Student: The target is 50S ribosomal protein L29 from Candidatus Nomurabacteria: MKENNNIERNTNFDFKLPKSFKSTEDAEEFGKNATQKQIEVLKTRREQLLIEFQEEMKKSRNQKAANIATQAQFCREAFEAYEKKLKSIK

The starting nanobody, numbered sequentially along its chain, is: EVQLVESGGGLVQPGGSLRLSCAASDYFSSLLVAGWYRQAPGKGREFVAAIMLGEFTFYADSVKGRFTISRDNSKNTVYLQMNSLRAEDTAVYYCAALPRGLSSSYYWGQGTQVTVSS

This is the structural model for those sequences.
Amino acid sequence: MKENNNIERNTNFDFKLPKSFKSTEDAEEFGKNATQKQIEVLKTRREQLLIEFQEEMKKSRNQKAANIATQAQFCREAFEAYEKKLKSIK
Amino acid sequence: EVQLVESGGGLVQPGGSLRLSCAASDYFSSLLVAGWYRQAPGKGREFVAAIMLGEFTFYADSVKGRFTISRDNSKNTVYLQMNSLRAEDTAVYYCAALPRGLSSSYYWGQGTQVTVSS
């Protein structure tokens, strides 16, 4: 039975973040078009990625840790693109 | 290709200090992760310390407060300062690096021996 999952997903559009970035270009495009609120949520996501990275490294799960580090790098690139946008409007 | 060369290992007394170095080819200025693992005789390889994005540091609980990881981008080198060494720190220490924008597989050095004994 299909419940109202679309409605729940629609109520999240104001905080819509991709589940993961696919590339540097993907991250930079997100950052150029992001609102301040979206960047704040993405910063919280990166903090969680840093915690998960440490946990996976301690467990010697190197491939999982590498994937997490890649997403943390994409978050950094999104932040940098956002900051460059803010500076360009001076 | 990333090539990693460890140095700085040796024999030291308990309570002593050593500084390990890991020199890398061109890729350290663009690395996502650089770090250190160790392997004692008869044990699996275990995480020691890492630096991610050139700024976030991570440590195994057993070394936190005693070991410090750092990076010198101008020399493409990662360091592990090891203080207050204990017998249980005896191991082969391996440098590991994850390049930015390449495969998601780590590169590993050949290792350097650290021995802590009276």

All structures and binding effects here are computed and would need confirming by experiment.

Does p.Phe56Met/p.Phe58Tyr disrupt the binder's association with the target?

Tutor: Yes, predicted association is severely disrupted. In the starting binder, both CDR2 rings rest against target Leu50, and Phe58 also meets target Phe53 and Gln54. The variant has no reliable docking position. Losing one ring or adding a hydroxyl to the other could spoil this largely hydrophobic fit, but their effects can't be separated.

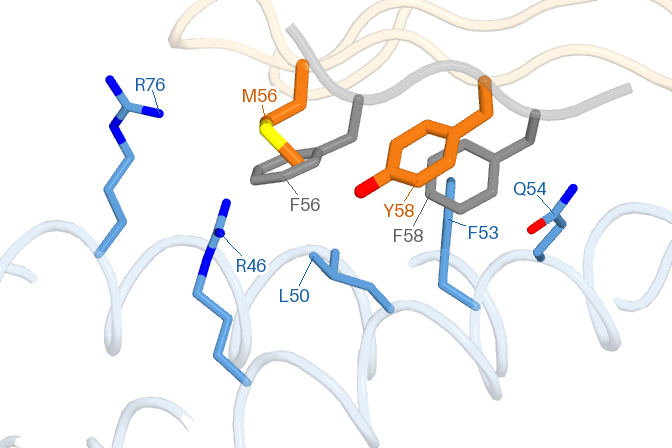
The p.Phe56Met/p.Phe58Tyr site with target Arg46, Leu50, Phe53, Gln54 and Arg76, showing old side chains in gray, new ones in orange and target residues in blue. Only one of the repeated predictions is pictured each time, with dashes for its possible hydrogen bonds; the text follows the consensus of the predictions, so the two can differ.

Student: Does p.Tyr59Asp push affinity up or down?

Tutor: Down, by prediction. Either residue at this CDR2 position only grazes target Gln54 and Lys58. Elsewhere, binder Glu55 gains a salt bridge to target Arg46, while binder Leu53 stops packing against target Arg76. The cost may be indirect, since the local contacts don't explain it.

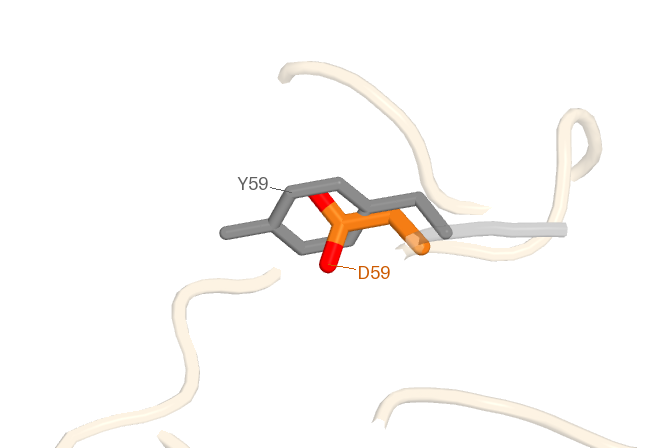
The p.Tyr59Asp site, with no target residue near enough to be drawn.

Student: Describe how p.Ser105Arg binds compared with the running best.

Tutor: It is expected to bind about equally well. Neither serine nor arginine at this CDR3 position keeps a lasting hold on the target, so the added charge apparently finds no partner.

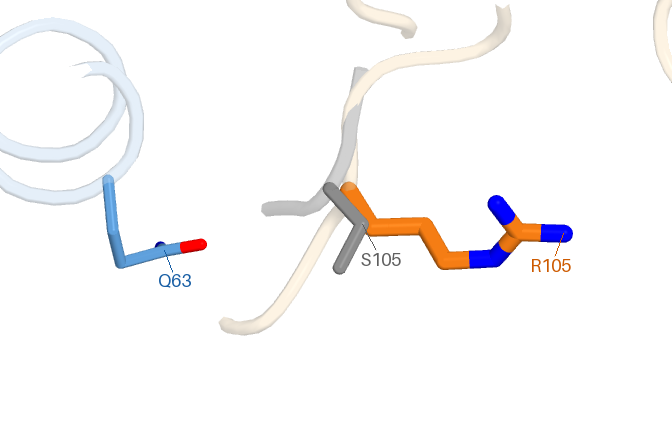
The p.Ser105Arg site with target Gln63.

Student: Is p.Ser104Tyr deleterious to binding?

Tutor: No, it is predicted to be neutral. The ring only brushes target Gln63, as the serine does. Binder Arg100 comes near the like-charged target Arg76, and binder Met52 loses target Leu50, with little net effect. The starting design remains the running best.

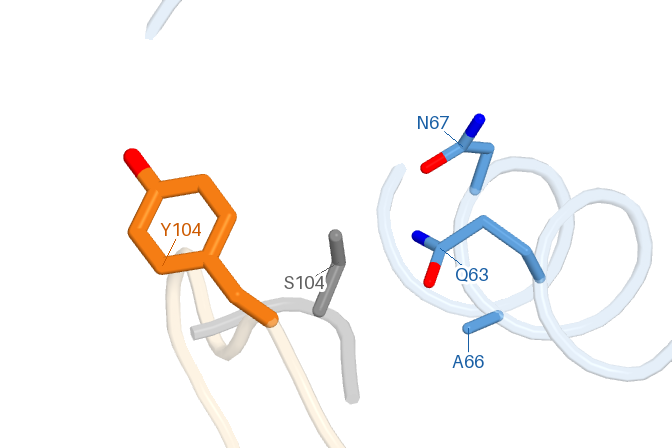
The p.Ser104Tyr site with target Gln63, Ala66 and Asn67.

Student: What is your verdict on p.Met52Leu/p.Leu102Ser: help, hindrance or neither?

Tutor: A predicted help, and both mutations carry forward. In CDR2, Met52 touches target Leu50, Phe53, Ala69 and Ala72, while leucine keeps only Phe53 and Ala69. Binder position 102, in CDR3, has no stable contact either way. A less flexible leucine may fit better, or removing an unused hydrophobic side chain may help, but neither mutation is tested alone.

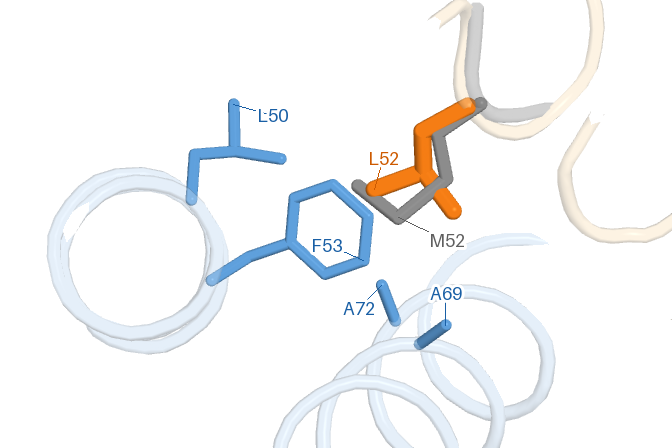
The p.Met52Leu site with target Leu50, Phe53, Ala69 and Ala72.

Student: Does p.Val33Ala disrupt association?

Tutor: No, modelled association is promoted, making this the running best. Alanine in CDR1 retains valine's contact with target Phe53. Binder Tyr37 gains a hydrogen bond to the backbone of target Met57, and binder Tyr106 now packs against that methionine. The smaller side chain plausibly lets the surfaces settle closer.

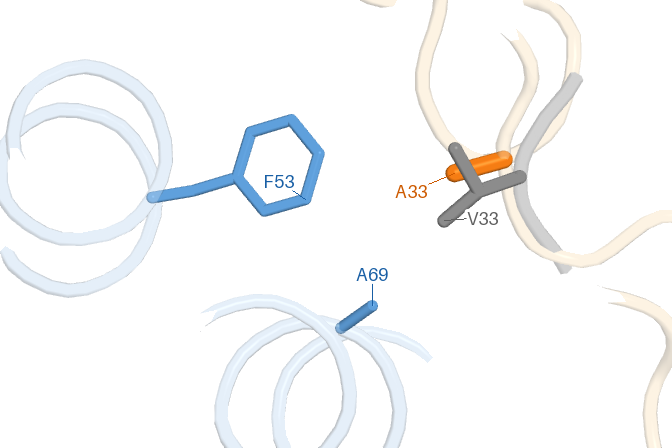
The p.Val33Ala site with target Phe53 and Ala69.

Student: Which way does p.Leu32Ser/p.Phe58Val move affinity?

Tutor: Sharply down, in the prediction. Binder Leu32 in CDR1 lies against target Ala69, Thr70 and Gln73, and binder Phe58 covers target Leu50, Phe53 and Gln54. With both shortened, no convincing complex emerges. Lost hydrophobic surface is a likely cause, though I can't apportion the blame.

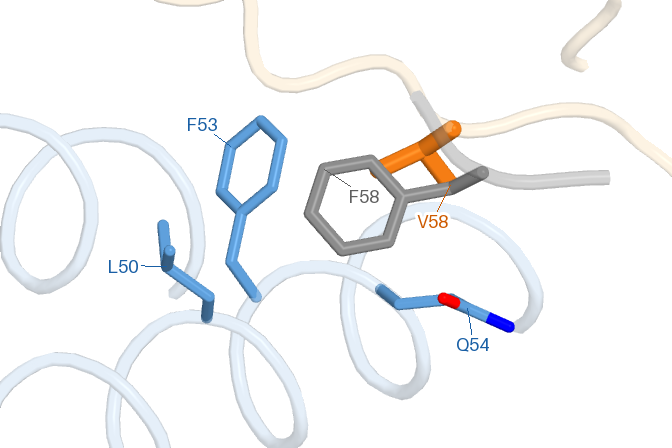
The p.Phe58Val site with target Leu50, Phe53 and Gln54.

Student: How does p.Leu53Gly compare with the running best?

Tutor: Its computed binding is weaker. Binder Leu53 nestles against target Ala72, Gln73 and Arg76, and also makes a backbone hydrogen bond with that arginine. Glycine keeps none of this, although binder Leu52 picks up target Leu50. The leucine side chain probably both fills space and steadies CDR2 for the hydrogen bond.

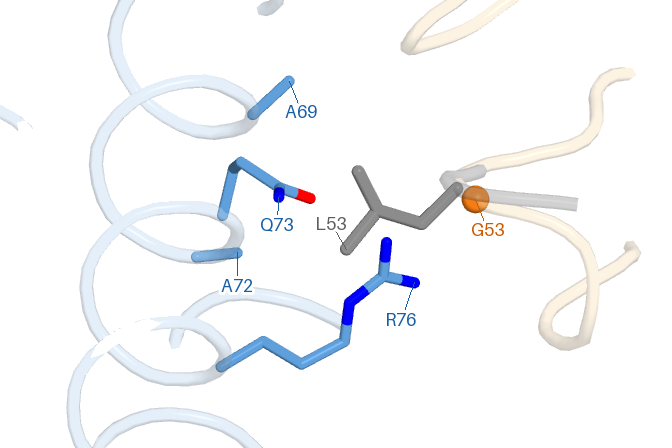
The p.Leu53Gly site with target Ala69, Ala72, Gln73 and Arg76.

Student: Is p.Phe56Asn/p.Tyr106Phe deleterious?

Tutor: No, the pair is predicted to be neutral, and isn't kept. Binder Phe56 leans on target Arg46 and Leu50; asparagine hydrogen-bonds to the first and still touches the second. In CDR3, Phe106 keeps tyrosine's contacts with target Met57 and Asn62 and adds Ala66. Binder Trp108 reaches target Asn62, while binder Ser104 loses a hydrogen bond to target Gln63. The mutations could each be harmless, or could cancel.

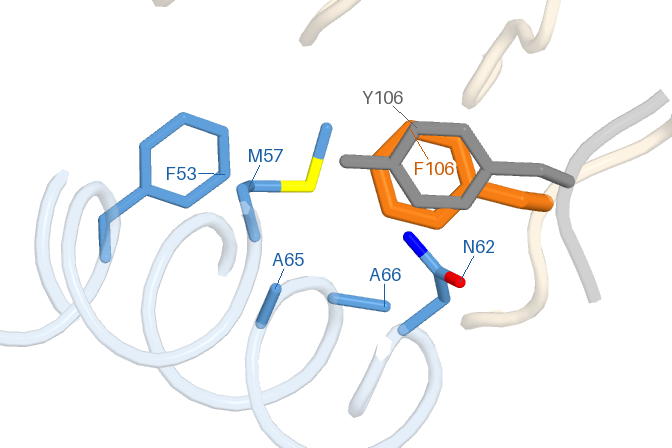
The p.Tyr106Phe site with target Phe53, Met57, Asn62, Ala65 and Ala66.

Student: Is p.Ala33Pro a help, a hindrance or neither?

Tutor: A major hindrance to predicted binding. Binder Ala33 sits against target Phe53, whereas the proline variant finds no dependable placement. Proline removes a backbone hydrogen-bond donor and restricts the chain, which may distort this part of the binder.

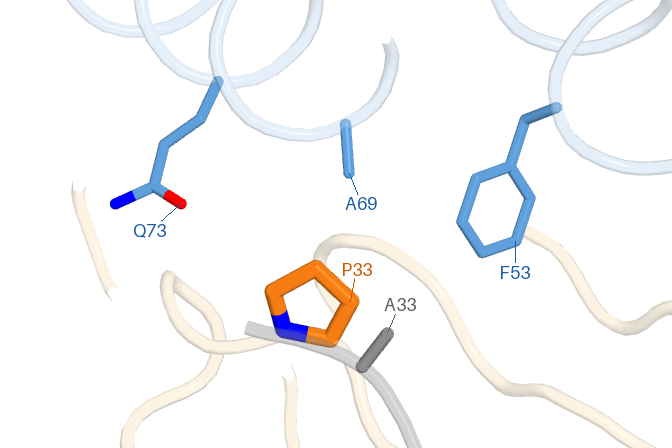
The p.Ala33Pro site with target Phe53, Ala69 and Gln73.

Student: Does p.Glu55Asp/p.Tyr106Gln disrupt association?

Tutor: Yes, the prediction shows severe disruption. Binder Glu55 forms a salt bridge with target Arg76, and binder Tyr106 rests on target Met57 and Asn62. The variant has no trustworthy bound arrangement. Aspartate may be too short for the bridge, and glutamine lacks a ring to cover the methionine; either could be responsible.

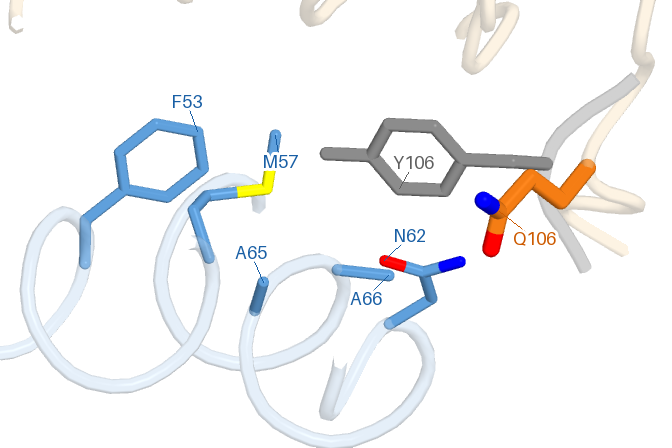
The p.Tyr106Gln site, laid onto the earlier design's pose, with target Phe53, Met57, Asn62, Ala65 and Ala66.

Student: Does p.Tyr106Phe alone push affinity up or down?

Tutor: Up, as computed, and it becomes the running best. The ring again holds target Met57 and Asn62 and adds Ala66, while binder Trp108 meets target Asn62. Binder Ser104 trades its hydrogen bond with target Gln63 for a backbone one, and binder Ser105 bonds there too. Dropping the hydroxyl seems to suit this mostly nonpolar patch. It also suggests that Asn56 cancels the benefit in the earlier paired candidate.

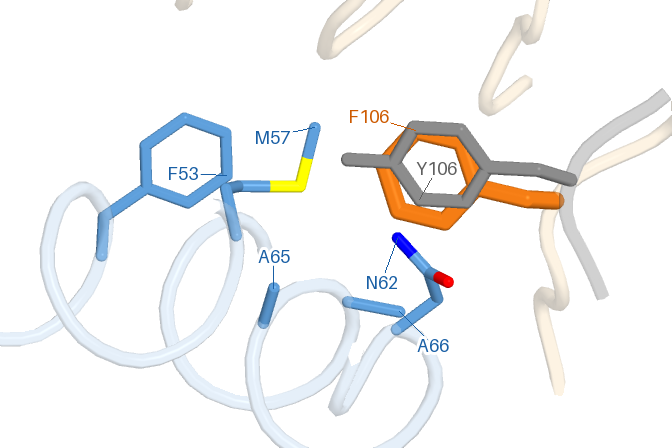
The p.Tyr106Phe site with target Phe53, Met57, Asn62, Ala65 and Ala66.

Student: Describe the binding of p.Leu32Asn/p.Phe106Glu against the running best.

Tutor: It is expected to be far weaker. Asn32 keeps leucine's contact with target Gln73 and adds Ala69, but Glu106 retains only target Asn62, giving up Met57 and Ala66. Both binder serines, 104 and 105, lose their bonds to target Gln63. Binder Leu98 gains target Phe53, Met57 and Ala65 without rescuing the candidate. A charge on that nonpolar patch is a plausible culprit, though Asn32 may contribute.

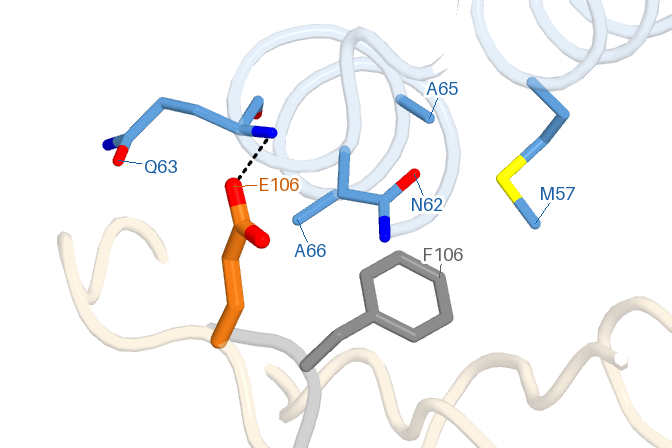
The p.Phe106Glu site with target Met57, Asn62, Gln63, Ala65 and Ala66.

Student: Is p.Ser104Gly/p.Ser105Thr deleterious?

Tutor: No, it is modelled as neutral, so the serines stay. Their hydrogen bonds to target Gln63 give way to glancing contacts, with glycine also skimming target Ala66. Those bonds appear dispensable, perhaps because water can replace them.

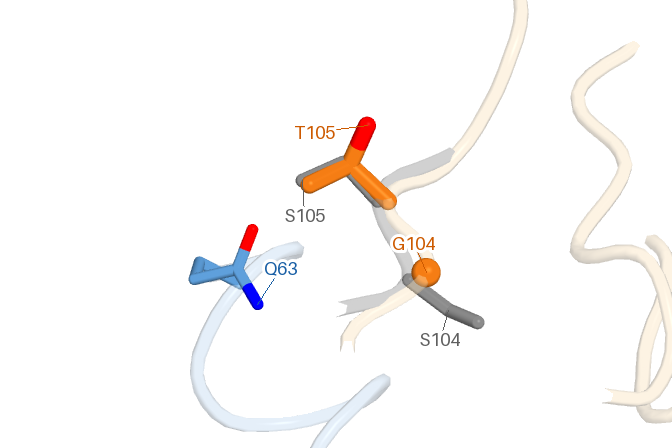
The p.Ser104Gly/p.Ser105Thr site with target Gln63.

Student: What is your verdict on p.Leu98Lys for binding?

Tutor: Neither help nor hindrance is predicted, and leucine stays. Lysine keeps this CDR3 position's contact with target Ala66, adds Ala69 and hydrogen-bonds to Thr70. Binder Phe106 gains target Ala65, while binder Ser104 loses its backbone bond to target Gln63. Lysine's hydrocarbon stem may stand in for leucine, with the new bond merely offsetting the cost of confining a charge.

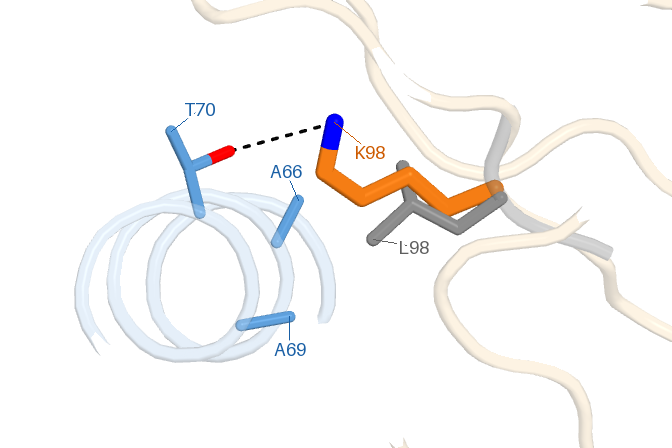
The p.Leu98Lys site with target Ala66, Ala69 and Thr70.

Student: Does p.Phe56Leu disrupt association?

Tutor: Yes, predicted association weakens. Leucine keeps target Leu50 but loses the ring's contact with Arg46. Binder Leu53 also loses target Ala72 and Arg76, including the backbone hydrogen bond, although binder Arg100 gains target Gln73. The ring may help position CDR2 in a way that hydrophobicity alone cannot.

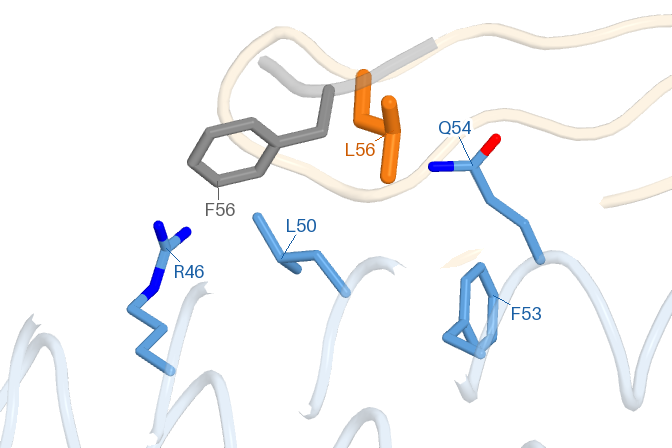
The p.Phe56Leu site with target Arg46, Leu50, Phe53 and Gln54.

Student: Which design is best overall?

Tutor: The one carrying p.Val33Ala/p.Met52Leu/p.Leu102Ser/p.Tyr106Phe, which has a confidently modelled interface and far better predicted binding than the start: EVQLVESGGGLVQPGGSLRLSCAASDYFSSLLAAGWYRQAPGKGREFVAAILLGEFTFYADSVKGRFTISRDNSKNTVYLQMNSLRAEDTAVYYCAALPRGSSSSFYWGQGTQVTVSS

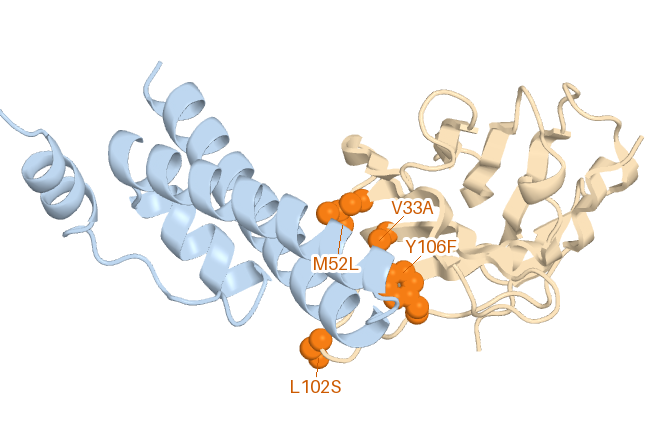
The whole final complex, with the target pale blue, the binder pale orange and side chains that differ from the start as orange spheres.

Student: What does this target want from a binder?

Tutor: The predictions favor close nonpolar packing on its helices. They support a small alanine at binder position 33 against target Phe53, phenylalanine at 106 over target Met57 and Ala66, leucine at 53 beside target Arg76, and phenylalanine at 56 across target Arg46 and Leu50. Binder Leu32, Leu52 and Phe58 also look worth keeping, though the evidence comes from paired mutations.

The model adds framework contacts from binder Tyr37 and Phe47 around target Met57, and salt bridges from binder Glu55 to target Arg76 and binder Arg100 to target Glu77, none tested alone. Binder positions 98, 104 and 105 tolerate the substitutions tried.

The predictions argue against proline at 33, glycine at 53, leucine at 56 and aspartate at 59, and less certainly against glutamine or glutamate at 106. They favor preserving the hydrophobic fit over simply adding hydrogen bonds.